Tuning a nanobody against a Kitasatospora anti-sigma factor antagonist

A glutamate follows three consecutive prolines in a loop of our target, an anti-sigma factor antagonist from an unclassified Kitasatospora. The binding site spreads from this loop to a helix end, the adjoining strand and the tail of the chain. Our binder is a 115-residue nanobody, numbered sequentially rather than by an antibody scheme. Every structure and binding outcome here is predicted, not measured.

Target: MTGRASTGGLLAVSCSEERDGVVVCTVNGALDVQTAETLQGALRPRLAATPPPEVLAVDLRGVGFCDSTGLNALLLLRSEAERAGTSLRLAGVRPRVWRVLDTTETATMFAVHARAADIRPARTRSGAG

Starting nanobody: EVQLVESGGGLVQAGESLRLSCAASGSIGGVLREGWYRQPPGKQREGVAAILRDGRLEYAESVKGRFAISKANAKNTVYLQMNSLRPEDTAVYYCKVLRRFDVYWGQGTQVTVSS

Modelled complex:
């Protein structure tokens, strides 16, 4: 039994090992009242790691629906991440979910990338001149 | 925008101490994590010490008990006190600031520990 069970709105979350300070958690399913706790339960342990990762990327390519409860769960997780010193980032946001972010004016509250693979440690800008 | 400048590196004998400073060019808001990394000659950059937003301090196992990280908020400056230095601490030391949208690195300061 390797999957996660949830009622009414199956949500599966699979998180990578930390690589270069980045953990990628891939989410499949709907983000709503029935799945918000499943999302939070899967991500919070990564934020409680010692040390926590620098970046926690939430890959939403498998998420076709997000309501206000799902959005609130993401916002709470971002706040929890930031208190732990982690940058929570979104990737693969599909058009329907993007519309929710845009219409609620929360899109600017997240660092959003087209793909999780685009998330990398920032290039060093300090120069030897 | 924000520039980080390390200072305080140098050549010292094993067992001696150094204090590194990382001064930010301006006020920094939204800091999630700030700390020090080092790159030994010919090796990959590795984490040394960090201050997390919630105030926790994290250290690499190899430096626990010898190094201490601190911050003077009024000066926008993060410090790394390095005691009981060993030749294997020889590296270029970089400070790093993590925010929600961006990461800043300093240019680095050389620390060389002779036996």
């Amino acid at each position: 039994m390797t999957g996660r069970a949830s009622t009414g709105g199956l949500l599966a979350v699979s998180c990578s090992e930390e690589r270069d300070g980045v953990v990628v958690c891939t989410v499949n399913g709907a983000l709503d009242v029935q799945t918000a706790e499943t999302l939070q339960g899967a991500l919070r342990p990564r934020l409680a790691a010692t040390p926590p990762p620098e970046v926690l990327a939430v890959d939403l390519r498998g998420v076709g629906f997000c309501d206000s409860t799902g959005l609130n769960a993401l916002l709470l997780l971002r706040s929890e991440a930031e208190r732990a010193g982690t940058s929570l980032r979104l990737a693969g946001v599909r058009p329907r979910v993007w519309r929710v972010l845009d219409t609620t004016e929360t899109a600017t509250m997240f660092a959003v990338h087209a793909r999780a693979a685009d998330i990398r440690p920032a290039r060093t800008r300090s120069g030897a001149g | 925008e924000v520039q980080l400048v390390e200072s305080g590196g140098g050549l010292v004998q094993a067992g001696e101490s150094l204090r590194l400073s990382c001064a930010a060019s301006g006020s920094i808001g939204g800091v999630l994590r700030e700390g020090w990394y080092r790159q030994p000659p010919g090796k990959q950059r590795e984490g040394v010490a960090a201050i997390l937003r919630d105030g926790r301090l994290e250290y690499a196992e190899s430096v626990k008990g010898r190094f201490a990280i601190s911050k003077a908020n009024a000066k926008n400056t993060v410090y790394l006190q390095m005691n009981s230095l060993r030749p294997e601490d020889t590296a270029v030391y970089y400070c790093k600031v993590l925010r929600r949208f961006d990461v800043y690195w300093g240019q680095g300061t050389q620390v060389t520990v002779s036996s």

That glutamate is the target's E54, which forms a salt bridge with binder K96 and a hydrogen bond with binder Y37. Each candidate mutates the best nanobody so far, called the reference, and is compared with it. Mutated positions always belong to the binder.

We begin with R33L in CDR1. The arginine hydrogen-bonds to the backbone of target P52, P53 and G85 and rests against E54. In terms of predicted binding, this is a large step backward, and no reliable pose emerges. Leucine has no side-chain donors, so it probably leaves those backbone groups without a partner.

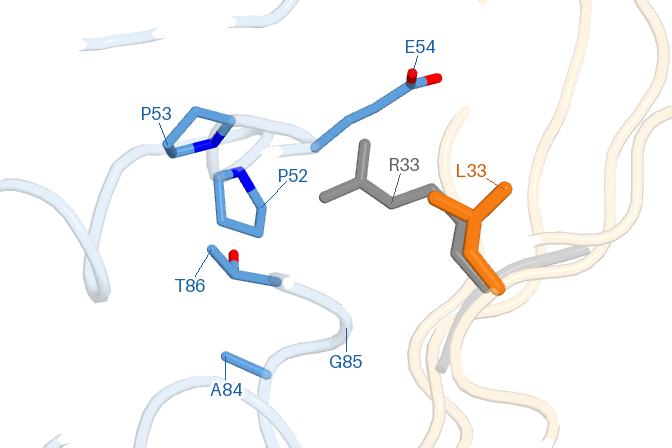
R33L, laid onto the reference pose, is shown near target P52, P53, E54 and G85, with the old side chain gray, the new one orange and target residues blue. Here and below, any dashes link polar atoms that lie close in one sampled model; the description keeps to bonds found in a majority of the models.

R56K changes a CDR2 arginine that only grazes target A49, P52 and A84. It is predicted to underperform the reference, and the complex cannot be placed with confidence. The charge is retained, and such faint contacts do not explain the loss.

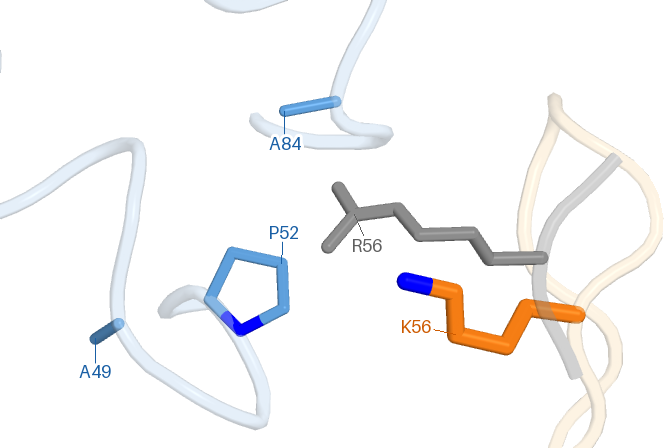
R56K is shown with target A49, P52 and A84.

R99Q removes a charge in CDR3, where the arginine just brushes target S87 and R89. The mutant is expected to grip far more loosely, with no dependable pose. The arginine may support its own loop, but its contacts offer no explanation.

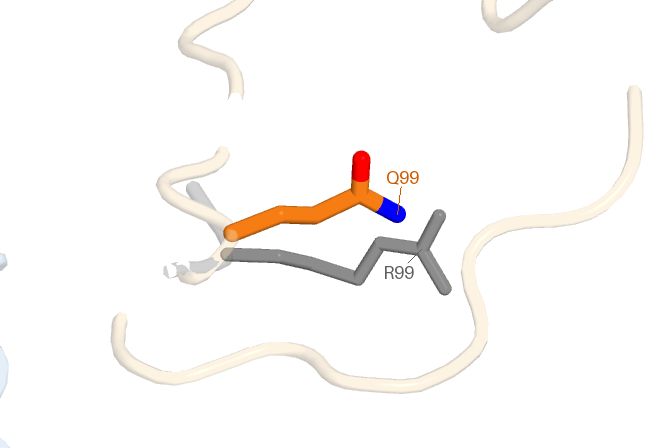
R99Q is shown with no target residue close enough to draw.

E58Y replaces a CDR2 glutamate lying against target P51. This mutation boosts predicted binding and becomes part of the reference. The tyrosine covers target T50, P51 and P52, although binder V103 and W105 lose their packing on the target's tail. An aromatic face probably suits the nonpolar proline rings better than a carboxylate does.

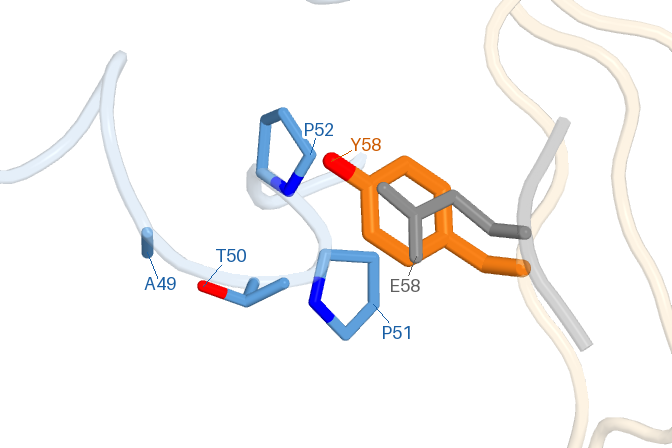
E58Y is shown with target T50, P51 and P52.

The next candidate combines L32V, R56H and L98D. L32 sits against target E82, G85 and S87, R56 skims P52 and A84, and L98 leans on E54. Predicted affinity declines steeply, and the pose is uncertain. An aspartate beside target E54 could be repelled, but the three effects cannot be separated.

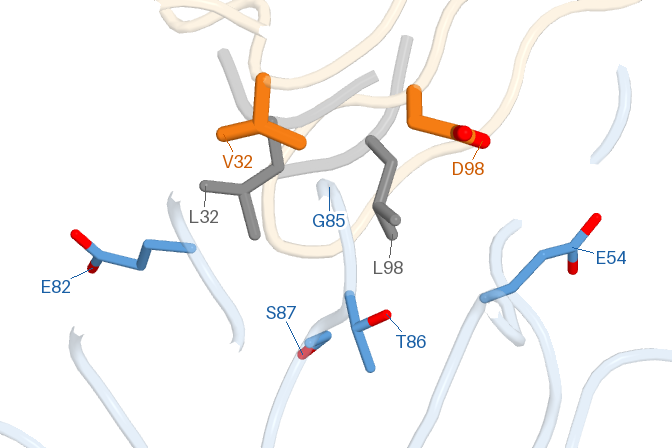
L32V and L98D are shown with target E54, E82, G85 and S87.

R53K alters the CDR2 arginine that forms a salt bridge with target E82. The result is likely on par with the reference, which stays unchanged. Lysine only lightly touches target E82, R83 and G85, suggesting that this salt bridge is dispensable.

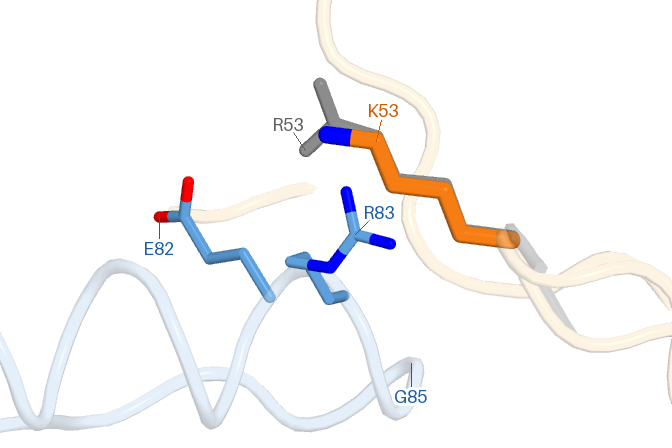
R53K is shown with target E82, R83 and G85.

R33N puts an amide in place of the arginine bonded to the backbone of target P52, P53 and G85. In predicted binding it is a major setback, and no convincing pose appears. Asparagine can donate hydrogen bonds, but it is neutral and probably too short to span both loops.

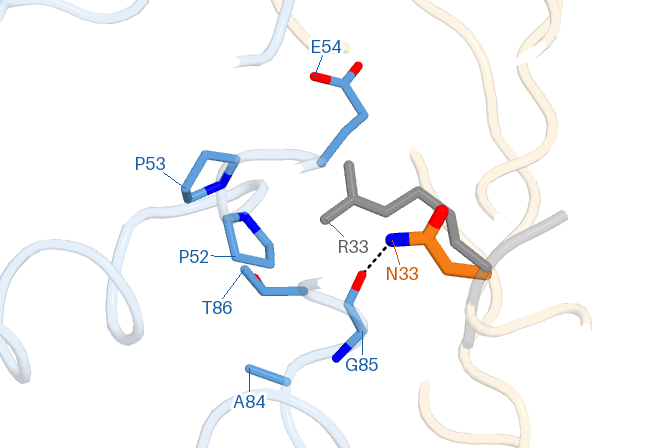
R33N is shown with target P52, P53, E54 and G85.

Y58V, R100P and F101G come together. Y58 covers the target's proline loop, and F101 in CDR3 rests on F110 and A111. R100 lies against the like-charged target R78, forms a salt bridge with E82 and bonds through its backbone to S87. The set is predicted to fall far short of the reference, and the pose shifts. Valine reaches only P51, proline makes backbone bonds to S87 and R89 without the salt bridge, and glycine scarcely meets R89 and R123. Losing both rings and the charge pair plausibly adds up.

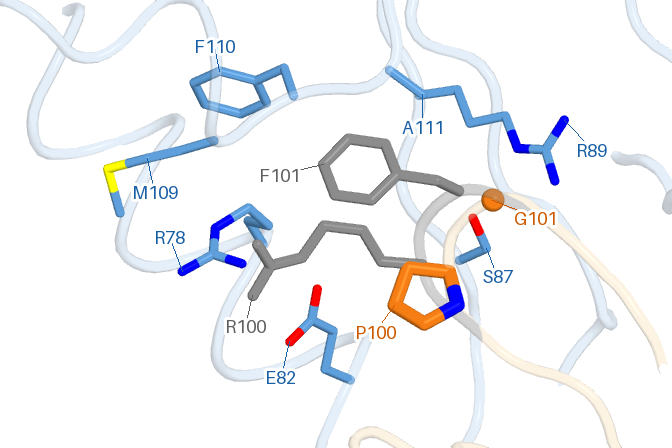
R100P and F101G are shown with target R78, E82, S87, R89, F110 and A111.

L98W, R100F and V103R all lie in CDR3. L98 touches target E54, R100 pairs with E82, and V103 grazes P121 and T124. This binder is expected to hold on much more weakly, and its placement is unreliable. Crowding or the missing salt bridge could be responsible, though neither is tested alone.

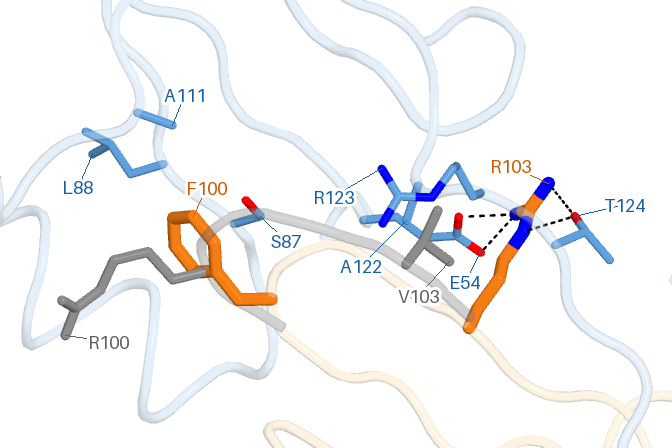
R100F and V103R are shown with target E54, S87, A111, A122 and T124.

R33K with L52G changes the arginine linking two target loops and a CDR2 leucine resting on target P52. The pair sharply reduces predicted binding, leaving no trustworthy pose. Lysine keeps the charge but lacks arginine's broad array of donors. Glycine also removes packing, so lysine alone cannot be blamed.

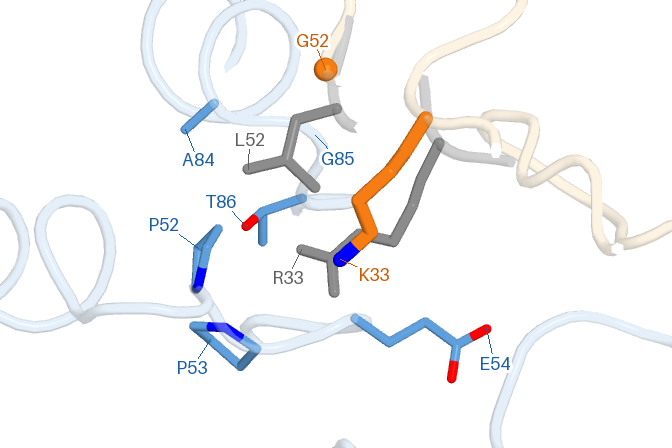
R33K and L52G are shown with target P52, P53, E54 and G85.

R33Y offers a ring and a hydroxyl where arginine bonds to target P52, P53 and G85. Computed affinity drops far below the reference, without a settled pose. One hydroxyl on a rigid ring probably cannot reproduce those backbone bonds.

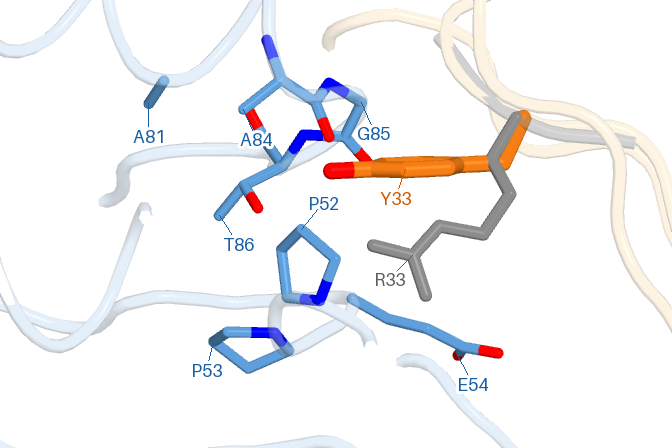
R33Y, laid onto the reference pose, is shown with target P52, P53, E54 and G85.

R56L and F101L replace the arginine skimming target P52 and A84 and the phenylalanine against F110 and A111. This is likely a much poorer binder, and the model finds no firm placement. Leucine may fit that patch less well than a ring, but position 56 has already proved sensitive by itself.

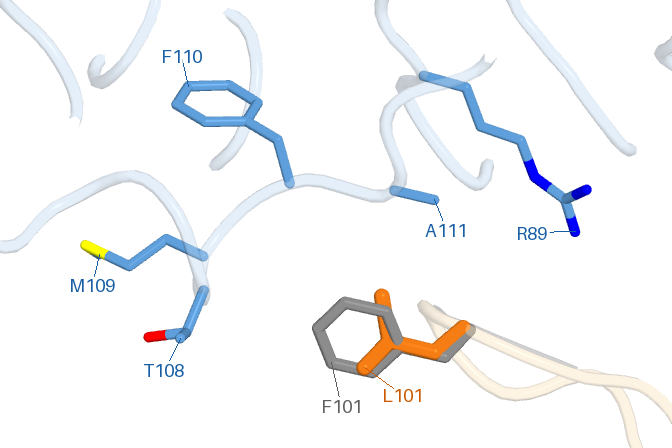
F101L is shown with target M109, F110 and A111.

L52M and D54N both sit in CDR2. L52 contacts target P52, while binder D54 only brushes target R83 and A84 in the current reference. In predicted binding the pair is a large improvement, and both are carried forward. Methionine reaches P52, A84 and G85. Asparagine nestles against R83 and hydrogen-bonds to its backbone, including a backbone-to-backbone bond. Binder R33 gains packing on G85, and binder R53 on E82 and R83. A flexible side chain and an amide donor may seat the loop better on the helix end, where exposed carbonyls would disfavor aspartate. Neither mutation earns the credit alone.

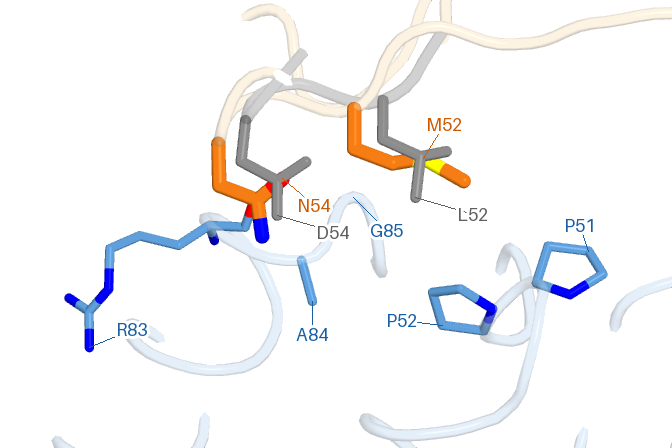
L52M and D54N are shown with target P52, R83, A84 and G85.

R33W tests a bulkier ring in place of the arginine, which keeps its backbone bonds and now rests on both target E54 and G85. It is predicted to underperform badly and yields no credible pose. As with leucine, asparagine and tyrosine, the likely problem is losing arginine's combination of reach, charge and donors.

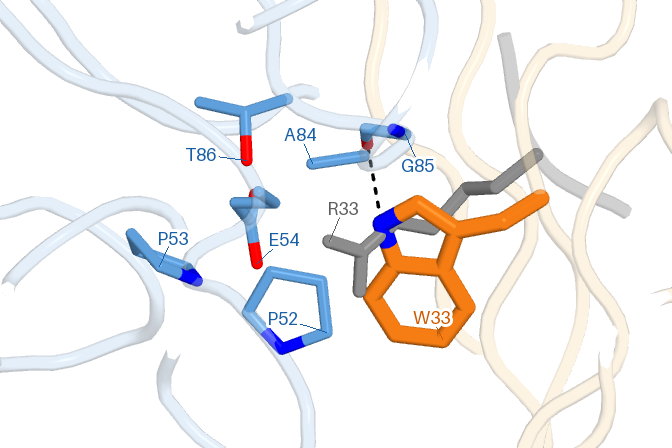
R33W is shown with target P52, P53, E54 and G85.

L32T, M52F and N54L form another set. L32 contacts target E82, G85 and S87, M52 lies across P52, A84 and G85, and N54 bonds to R83. The modelled grip is far looser, and the pose is in doubt. Leucine gives up the amide and phenylalanine may crowd the helix end, though threonine could also contribute.

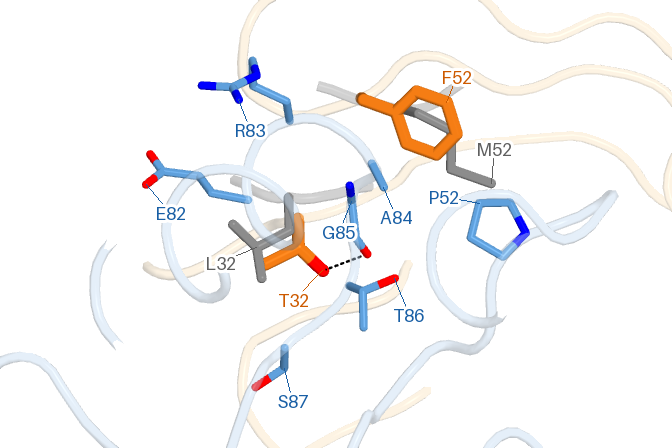
L32T and M52F are shown with target P52, E82, A84, G85 and S87.

G29S, R53K and V103D span all three CDRs. G29 has no steady target contact, R53 pairs with target E82 and lies against R83, and V103 touches A122. Together they boost predicted binding and are kept. Serine still has no steady contact, and lysine retains the packing without the salt bridge. Aspartate stays against A122 and hydrogen-bonds to its backbone despite nearing the like-charged target E54, on which binder K96 now also packs. The new bond may help, especially since R53K was neutral in an earlier reference, but V103D is never tested alone.

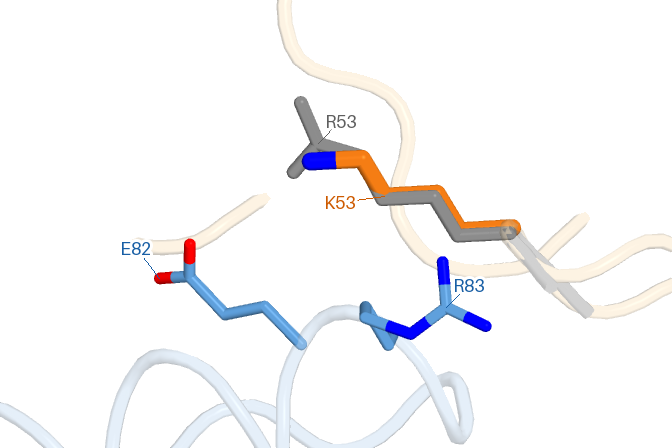
R53K is shown with target E82 and R83.

This candidate is the best overall, carrying G29S, L52M, R53K, D54N, E58Y and V103D. It has a confidently modelled interface and is predicted to bind far better than the start.

Final nanobody: EVQLVESGGGLVQAGESLRLSCAASGSISGVLREGWYRQPPGKQREGVAAIMKNGRLYYAESVKGRFAISKANAKNTVYLQMNSLRPEDTAVYYCKVLRRFDDYWGQGTQVTVSS

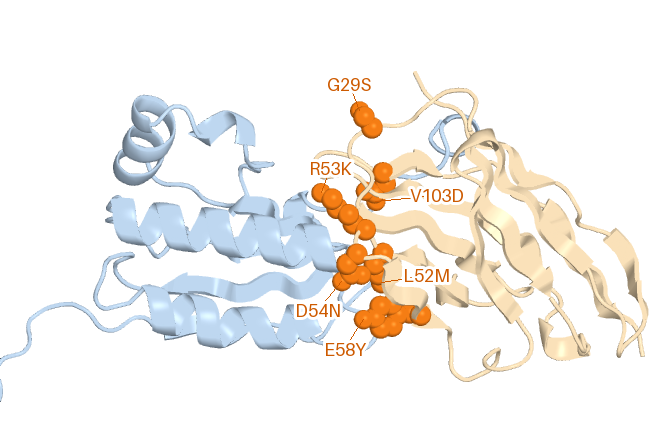
The final complex is shown with the target pale blue, the binder pale orange and side chains that differ from the start as orange spheres.

For this target, the predictions favor an arginine at binder position 33, bonding to the backbone of target P52, P53 and G85, with binder Y37 and K96 answering target E54. They favor tyrosine at 58 over the prolines, and methionine at 52 together with asparagine at 54 around the helix end. Position 53 accepts either arginine or lysine, and the best design has aspartate at 103 beside the backbone of target A122.

The predictions also support keeping binder L32 and L98 for packing, R100 opposite target E82, and F101 against target F110 and A111, although these are changed only in combinations. They argue against short, greasy or aromatic replacements at 33, and against assuming that lightly touching residues such as binder R56 and R99 are free to change.